Designing a minibinder against a phage tail assembly protein

The chemical problem at this site was how to grip a surface made largely of loops, where nonpolar side chains lay among charged ones. A binder had to cover the greasy parts without stranding polar groups away from water. The target was a phage tail assembly protein from Eubacteriales, possibly a single domain of it, and the binder was a helical protein of 70 residues. All structures and binding effects here were computed, and experiments would be needed to confirm them.

Target sequence: MSAIDNKQLKAAQAEAATATDTYTHVFKKPFTYEDKTYEQLTLDFGSLTGRDFMAIDREVREREGRVPIVPVYDTSFLMRMVCRASKEKIDYDTIVAAPFAEFNAIRDKARSFLLRTEM

Starting binder: SLSEKYIEDGFALIEQIAEEFKDSDSLEAKAAFKVLKPPYLRLISELEAKGEYDKAEEKRKLYDEYFKGR

Predicted structure:
Amino acid sequence: MSAIDNKQLKAAQAEAATATDTYTHVFKKPFTYEDKTYEQLTLDFGSLTGRDFMAIDREVREREGRVPIVPVYDTSFLMRMVCRASKEKIDYDTIVAAPFAEFNAIRDKARSFLLRTEM
Amino acid sequence: SLSEKYIEDGFALIEQIAEEFKDSDSLEAKAAFKVLKPPYLRLISELEAKGEYDKAEEKRKLYDEYFKGR
């Protein structure tokens, strides 16, 4: 694989990540927690506003008794952001029960969105 | 103001991430350093508000080391 191909691939990946503020996560198997089942999550990060940021910040402070000093690297902050972006309206207790690999994939998409807002 | 534990944990987190990206010039690394600067400076200010001036100066030197040219 040539150096030009790798450079083009990196540029395409960066452009694609910058262009998408929506992520659809399809679970390998329907995810069930208590009486709720999700085949996928449709995460519309682009719909979030500063009011969502303030609400998430408040939730971390109130429920966890701490300040989210670096939100983009705060897993609790990120997953609360996922909940607010979810068209399925998944709650926090449910998303943290997701299979670990899929939890990590969803968290990484949320982090990527926040990082793009800083570029 | 933040407690001493939160200040110490905040520095440790930011320094860990800066260390992980220190040899990278990717777009992700550039974005990471951009998001890490304001909270690092805030933590330094919290040290100064508590009168911890020697520690704050030590962290200012580290700030320069991690964020120079970024």

In the starting model, the binder's N-terminus and first helix lay along the target loop bearing Arg66, Val67, Ile69, Val70 and Tyr73. Its second helix met the same loop and also reached the target's Leu115, Glu118 and Met119. In each round, a script made replacements in the best design so far, called the template.

Round 1. Annotation for tyrosine 6 to glutamine, glycine 10 to methionine and valine 35 to histidine: predicted to reduce affinity. The binder's Tyr6 had rested against the target's Arg66 and Ile69, Gly10 had grazed Ile69, and Val35 had sat against Val72, Leu115 and Glu118. The variant could not be placed on the target with confidence. A larger, polar histidine may have fitted poorly in the valine's partly nonpolar niche, but any of the three replacements could have been responsible. The starting design remained the template.

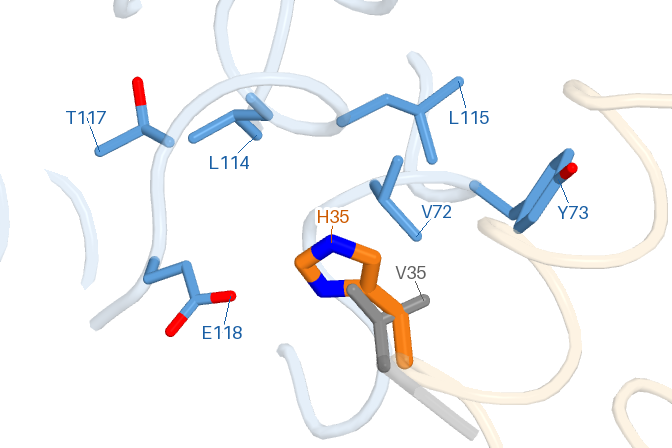
Valine 35 to histidine near the target's Val72, Leu115 and Glu118, with the old side chain gray, the new one orange and target residues blue. Throughout, dashed lines are the polar contacts of just the one model drawn; some don't hold up in repeat predictions, and the text doesn't count them.

Round 2. A first look at glutamate 4 to lysine, isoleucine 17 to valine and alanine 32 to serine suggested better binding in the model. In the second helix, Ala32 had only brushed the target's Tyr73 and Leu115, whereas Ser32 lay against Tyr73 and hydrogen-bonded to it. The smaller Val17 kept its hold on Tyr73, and the binder's Leu13 now joined it there. Position 4 had no lasting target contact in either form. The new hydrogen bond was a plausible source of the gain, though it was not tested alone. All three replacements entered the template.

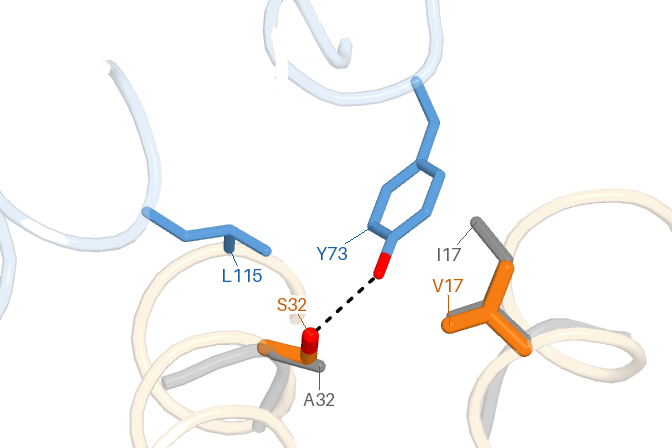
Alanine 32 to serine and isoleucine 17 to valine, with the target's Tyr73 and Leu115.

Round 3. Carrying leucine 27 to aspartate, the binder was predicted to bind about as well as the template. Leu27, in the second helix, had leaned on the target's Met119, which the short, charged aspartate scarcely reached. Elsewhere, the binder's Leu2 picked up the target's Ile69. The contact with Met119 was apparently dispensable, or its loss was offset. The template kept leucine.

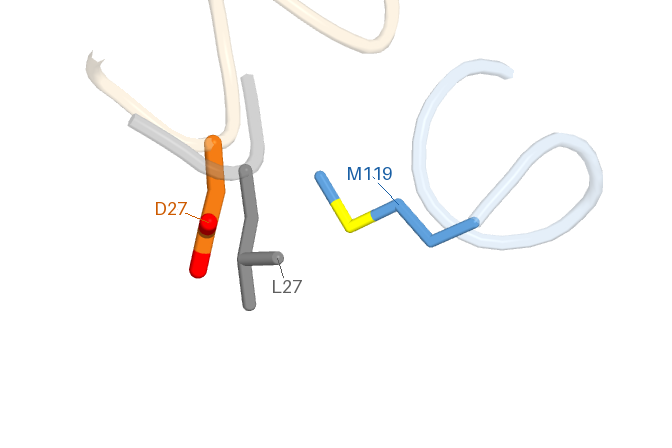
Leucine 27 to aspartate beside the target's Met119.

Round 4. The variant with glutamine 16 to serine and tyrosine 63 to phenylalanine was assessed against the template, and its predicted binding was judged better. Position 16 lay in the first helix and position 63 in the third, and neither held a steady contact with the target before or after. The contacts therefore offered no explanation, although an effect on the binder's own fold was possible. Both replacements were carried forward.

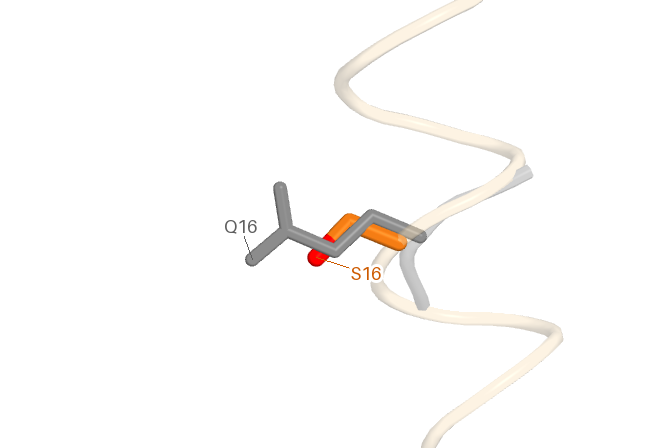
Glutamine 16 to serine, with no target residue near enough to be drawn.

Round 5. Leucine 27 to lysine in the binder was predicted to weaken binding. Lysine still lay against the target's Met119, as its long aliphatic stem allowed. Farther away, the binder's Tyr6 gained the target's Val67, while its Leu43 lost Ile69. Since aspartate had been tolerated at position 27, charge as such was an unlikely cause. The positive sign or the greater length may have mattered, but the contacts did not settle this. Leucine stayed.

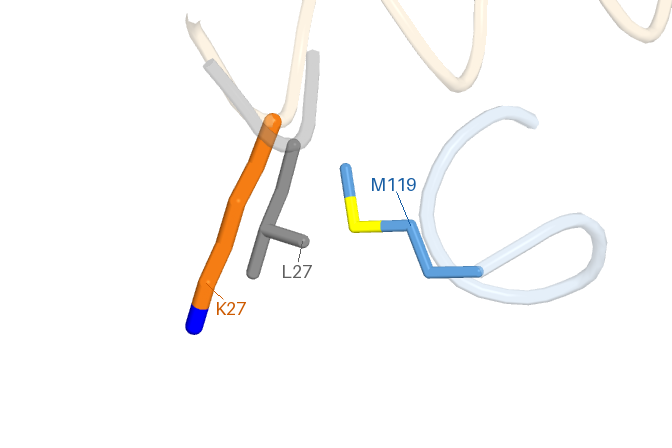
Leucine 27 to lysine beside the target's Met119.

Round 6. The leucine 36 to asparagine mutant was expected to bind far less avidly than the template. Leu36, in the second helix, had made only glancing contact with the target's Val70 and Tyr73, yet without it no reliable binding arrangement emerged. The leucine may have supported the binder's helix packing beneath the interface, a job poorly suited to a small polar amide. The replacement was dropped.

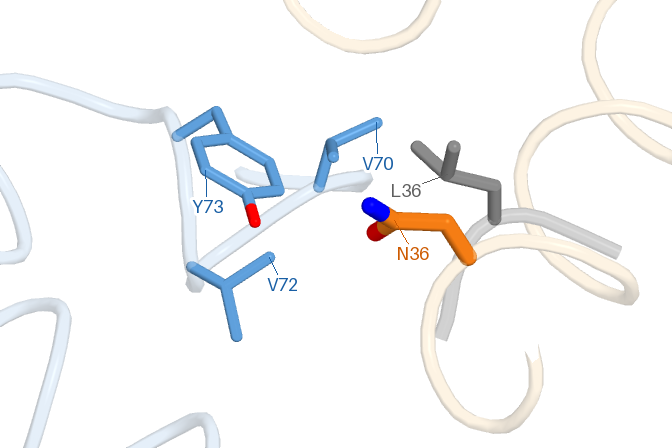
Leucine 36 to asparagine near the target's Val70, Val72 and Tyr73.

Round 7. Annotation for serine 32 to glutamine, lysine 34 to arginine and arginine 42 to proline: a large predicted loss of affinity. Gln32 preserved the hydrogen bond and packing with the target's Tyr73. Arg34, like the lysine, lay against the target's Glu118 and hydrogen-bonded to its backbone. Pro42, however, lost the arginine's contact with Ile69. The binder's Tyr6 also lost a hydrogen bond to the Ile69 backbone, while Leu13 gained Val70. Proline lacks the backbone NH that a helix uses, so distortion of the second helix was a reasonable but unproven explanation. None of the three was kept.

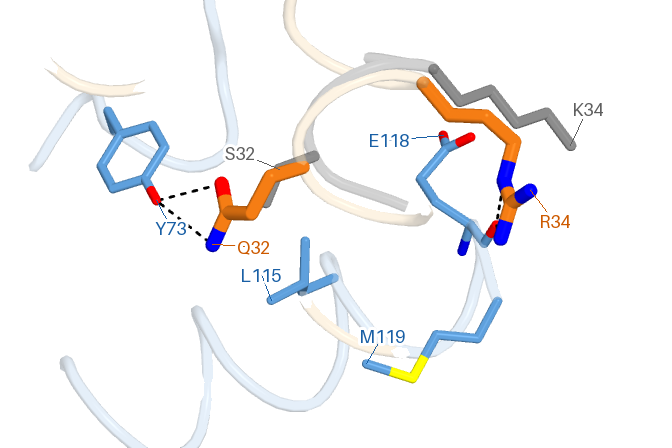
Serine 32 to glutamine and lysine 34 to arginine near the target's Tyr73 and Glu118, with the old binder laid onto the new pose.

Round 8. A quick check of leucine 13 to phenylalanine and valine 17 to isoleucine pointed to much poorer predicted binding. Leu13 and Val17, a turn apart on the first helix, had both pressed on the target's Tyr73. With both enlarged, the modelled complex became uncertain, which suggested crowding around that ring. Isoleucine had been accommodated in the starting design, so suspicion fell more on the phenylalanine or on the combination. The template was unchanged.

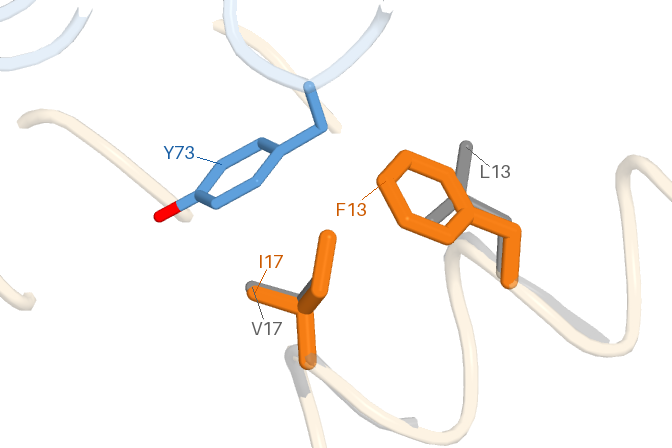
Leucine 13 to phenylalanine and valine 17 to isoleucine beside the target's Tyr73, with the variant laid onto the earlier design's pose.

Round 9. With serine 16 to glutamine, the binder was computed to bind worse than the template. Neither side chain made steady contact with the target, so the reason remained unclear. This replacement did, however, undo half of round 4 while leaving the binder's Phe63 in place, indicating that serine contributed in its own right. Ser16 was retained.

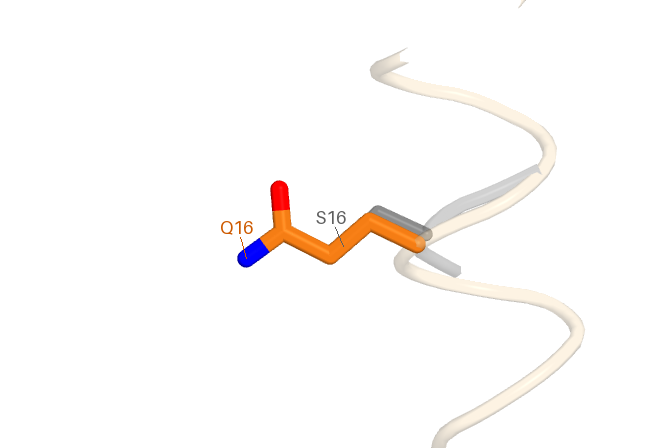
Serine 16 to glutamine, with no target residue close enough to appear.

Round 10. The phenylalanine 21 to valine variant was weighed against the template, and its modelled binding came out worse. Phe21, in the first helix, had just reached the target's Tyr73, and valine made no lasting contact. The hydrogen bond from the binder's Tyr6 to the target's Ile69 backbone also disappeared. That distant change hinted that the large ring helped to position the whole helix. Phenylalanine stayed.

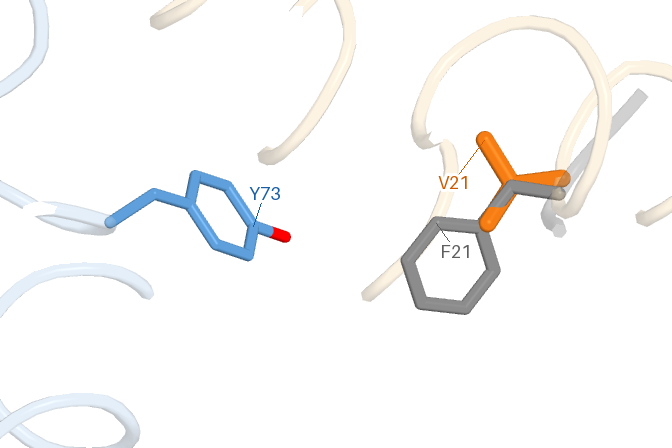
Phenylalanine 21 to valine near the target's Tyr73.

Round 11. Glutamate 28 to arginine together with valine 35 to alanine was predicted to weaken binding greatly. The binder's Glu28 had skimmed the target's Leu115 and Met119, and Val35 had nestled against Val72 and Glu118. The variant had no dependable placement. Alanine may have left a gap against Val72, though the charge reversal at position 28 could also have done the damage. As in round 1, Val35 was not replaced alone, and the template stood.

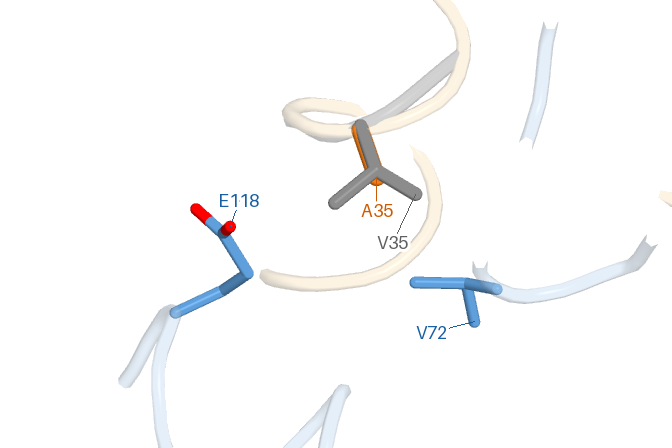
Valine 35 to alanine near the target's Val72 and Glu118, with the variant laid onto the earlier design's pose.

Round 12. The tyrosine 6 to aspartate mutant was expected to bind far more avidly than the template. Tyr6, early in the first helix, had packed against the target's Arg66 and Ile69 and hydrogen-bonded to the backbone of Val67 and Ile69. Asp6 merely rested against Val67. The binder's Pro39, Arg42 and Leu43 all let go of Ile69, while Leu2 gained Ile69 and Leu13 gained Val70. Removing the bulky ring may have let the target loop settle more favorably against the binder, despite the lost hydrogen bonds. Aspartate also suits the start of a helix and might have complemented the nearby Arg66, but no salt bridge was seen. This variant became the template.

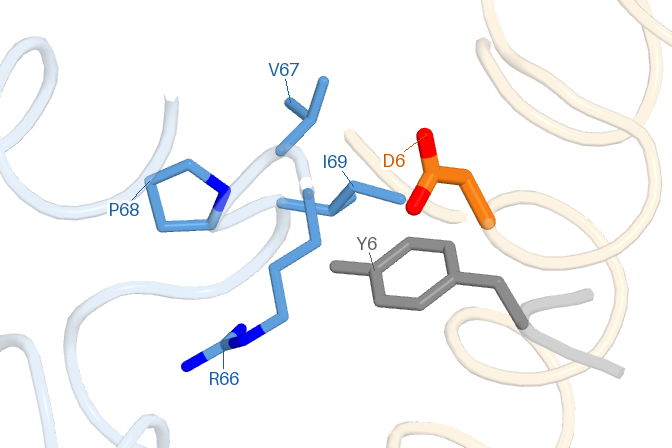
Tyrosine 6 to aspartate beside the target's Arg66, Val67, Pro68 and Ile69.

Round 13. Annotation for serine 32 to threonine and leucine 36 to histidine: predicted to reduce affinity sharply. The binder's Ser32 had hydrogen-bonded to the target's Tyr73, with Leu36 lightly touching Val70 and Tyr73. No trustworthy complex was obtained for the variant. Threonine retained a hydroxyl but added a branch that could have crowded the ring, while histidine echoed the polar replacement of round 6. Their effects could not be separated, and neither was adopted.

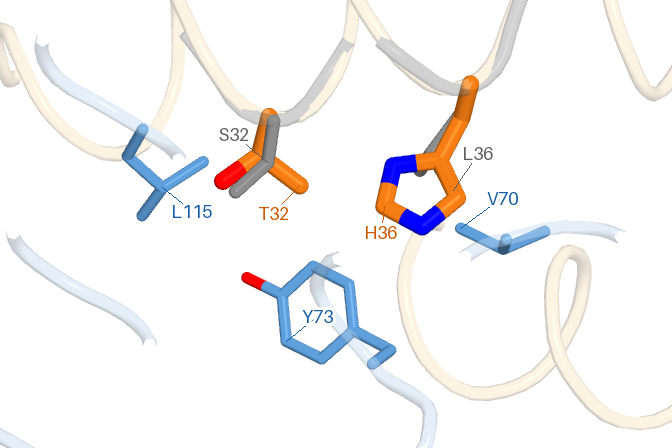
Serine 32 to threonine and leucine 36 to histidine near the target's Val70, Tyr73 and Leu115, with the variant laid onto the earlier design's pose.

Round 14. On a first pass, aspartate 6 to phenylalanine with phenylalanine 21 to methionine seemed to hurt predicted binding badly. Where Asp6 had met only the target's Val67, Phe6 also reached Arg66 and Ile69. The binder's Pro39 and Leu43 returned to Ile69, Leu2 left it, and Arg42 came close to the target's like-charged Arg61. Met21 grazed Tyr73 as phenylalanine had. The arrangement resembled that seen with Tyr6, consistent with an aromatic ring being unfavorable here, although Met21 may have shared the blame. Both replacements were discarded.

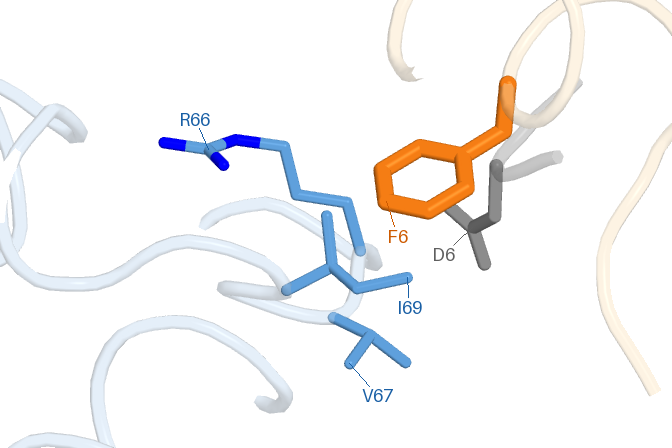
Aspartate 6 to phenylalanine beside the target's Arg66, Val67 and Ile69.

Round 15. Bearing serine 32 to glycine, the binder was predicted to bind less well than the template. Glycine lost the hydrogen bond to the target's Tyr73 and made only faint contact with that residue and Leu115. The binder's Leu36 now packed against Tyr73, but Ala31 lost Leu115 and Lys34 no longer packed against Glu118. This single replacement supported a role for the serine hydroxyl, though glycine's flexibility could also have loosened the helix. Serine was kept.

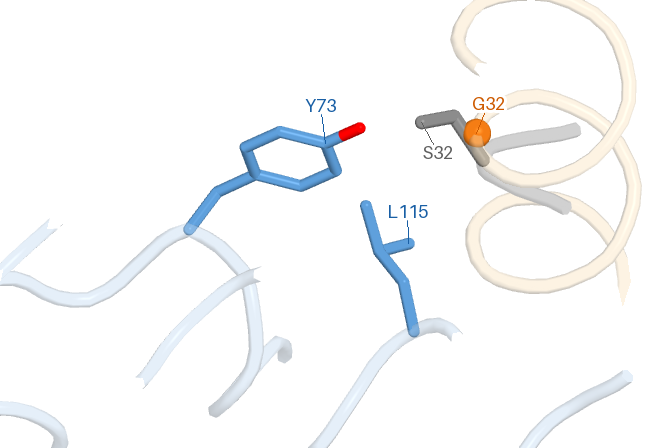
Serine 32 to glycine near the target's Tyr73 and Leu115.

Round 16. The leucine 2 to tyrosine variant was compared with the template, and its predicted binding was judged about equivalent. In the binder's N-terminal loop, both side chains lay against the target's Val67 and Ile69. Either an aliphatic or an aromatic group could apparently cover that patch. The template kept leucine.

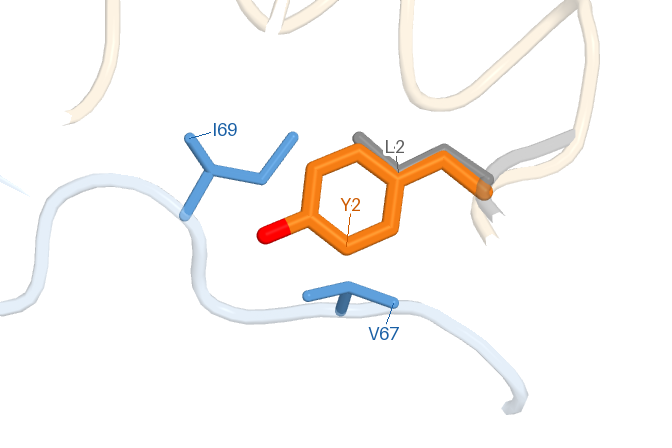
Leucine 2 to tyrosine beside the target's Val67 and Ile69.

The best design overall was the template from round 12. It differed from the start by Lys4, Asp6, Ser16, Val17, Ser32 and Phe63, was predicted to bind far better, and had a confidently modelled interface.

Final binder: SLSKKDIEDGFALIESVAEEFKDSDSLEAKASFKVLKPPYLRLISELEAKGEYDKAEEKRKLFDEYFKGR

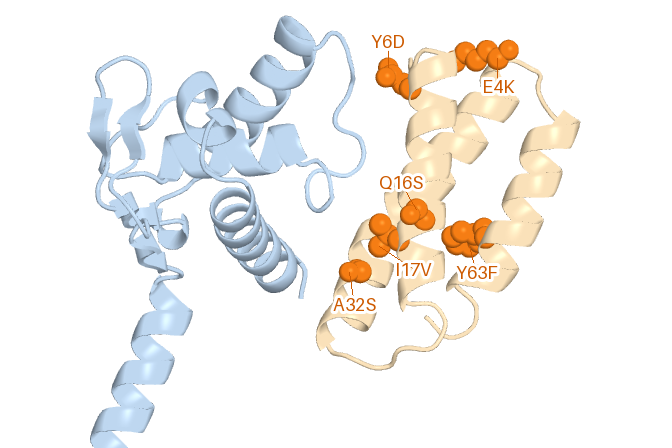
The whole final complex, with the target pale blue, the binder pale orange and the side chains that differ from the start as orange spheres.

The predictions favored a binder that enclosed the target's Tyr73 with moderately sized aliphatic side chains, Leu13 and Val17, and offered it a hydrogen bond from Ser32. The binder's Leu13, Ile14 and Pro39 covered the target's Val70, while leucine or tyrosine at position 2 covered Val67 and Ile69. Beside that loop, the short, acidic Asp6 was strongly preferred to tyrosine. On the second helix, nonpolar Val35 met the target's Val72 and Glu118, little Ala31 fitted against Leu115 and Met119, and long, basic Lys34 reached the Glu118 backbone. Binder residues with little or no target contact also mattered, with Ser16, Phe21 and Leu36 each preferred to a single replacement.

The predictions argued against an aromatic ring at binder position 6, valine at 21, lysine at 27, glycine at 32 and a polar residue at 36. Less certainly, because these changes came only in combination, they also discouraged extra bulk at 13 and 17, replacing Val35, and proline at 42. Throughout, a more extensive set of contacts was no guarantee of better predicted binding.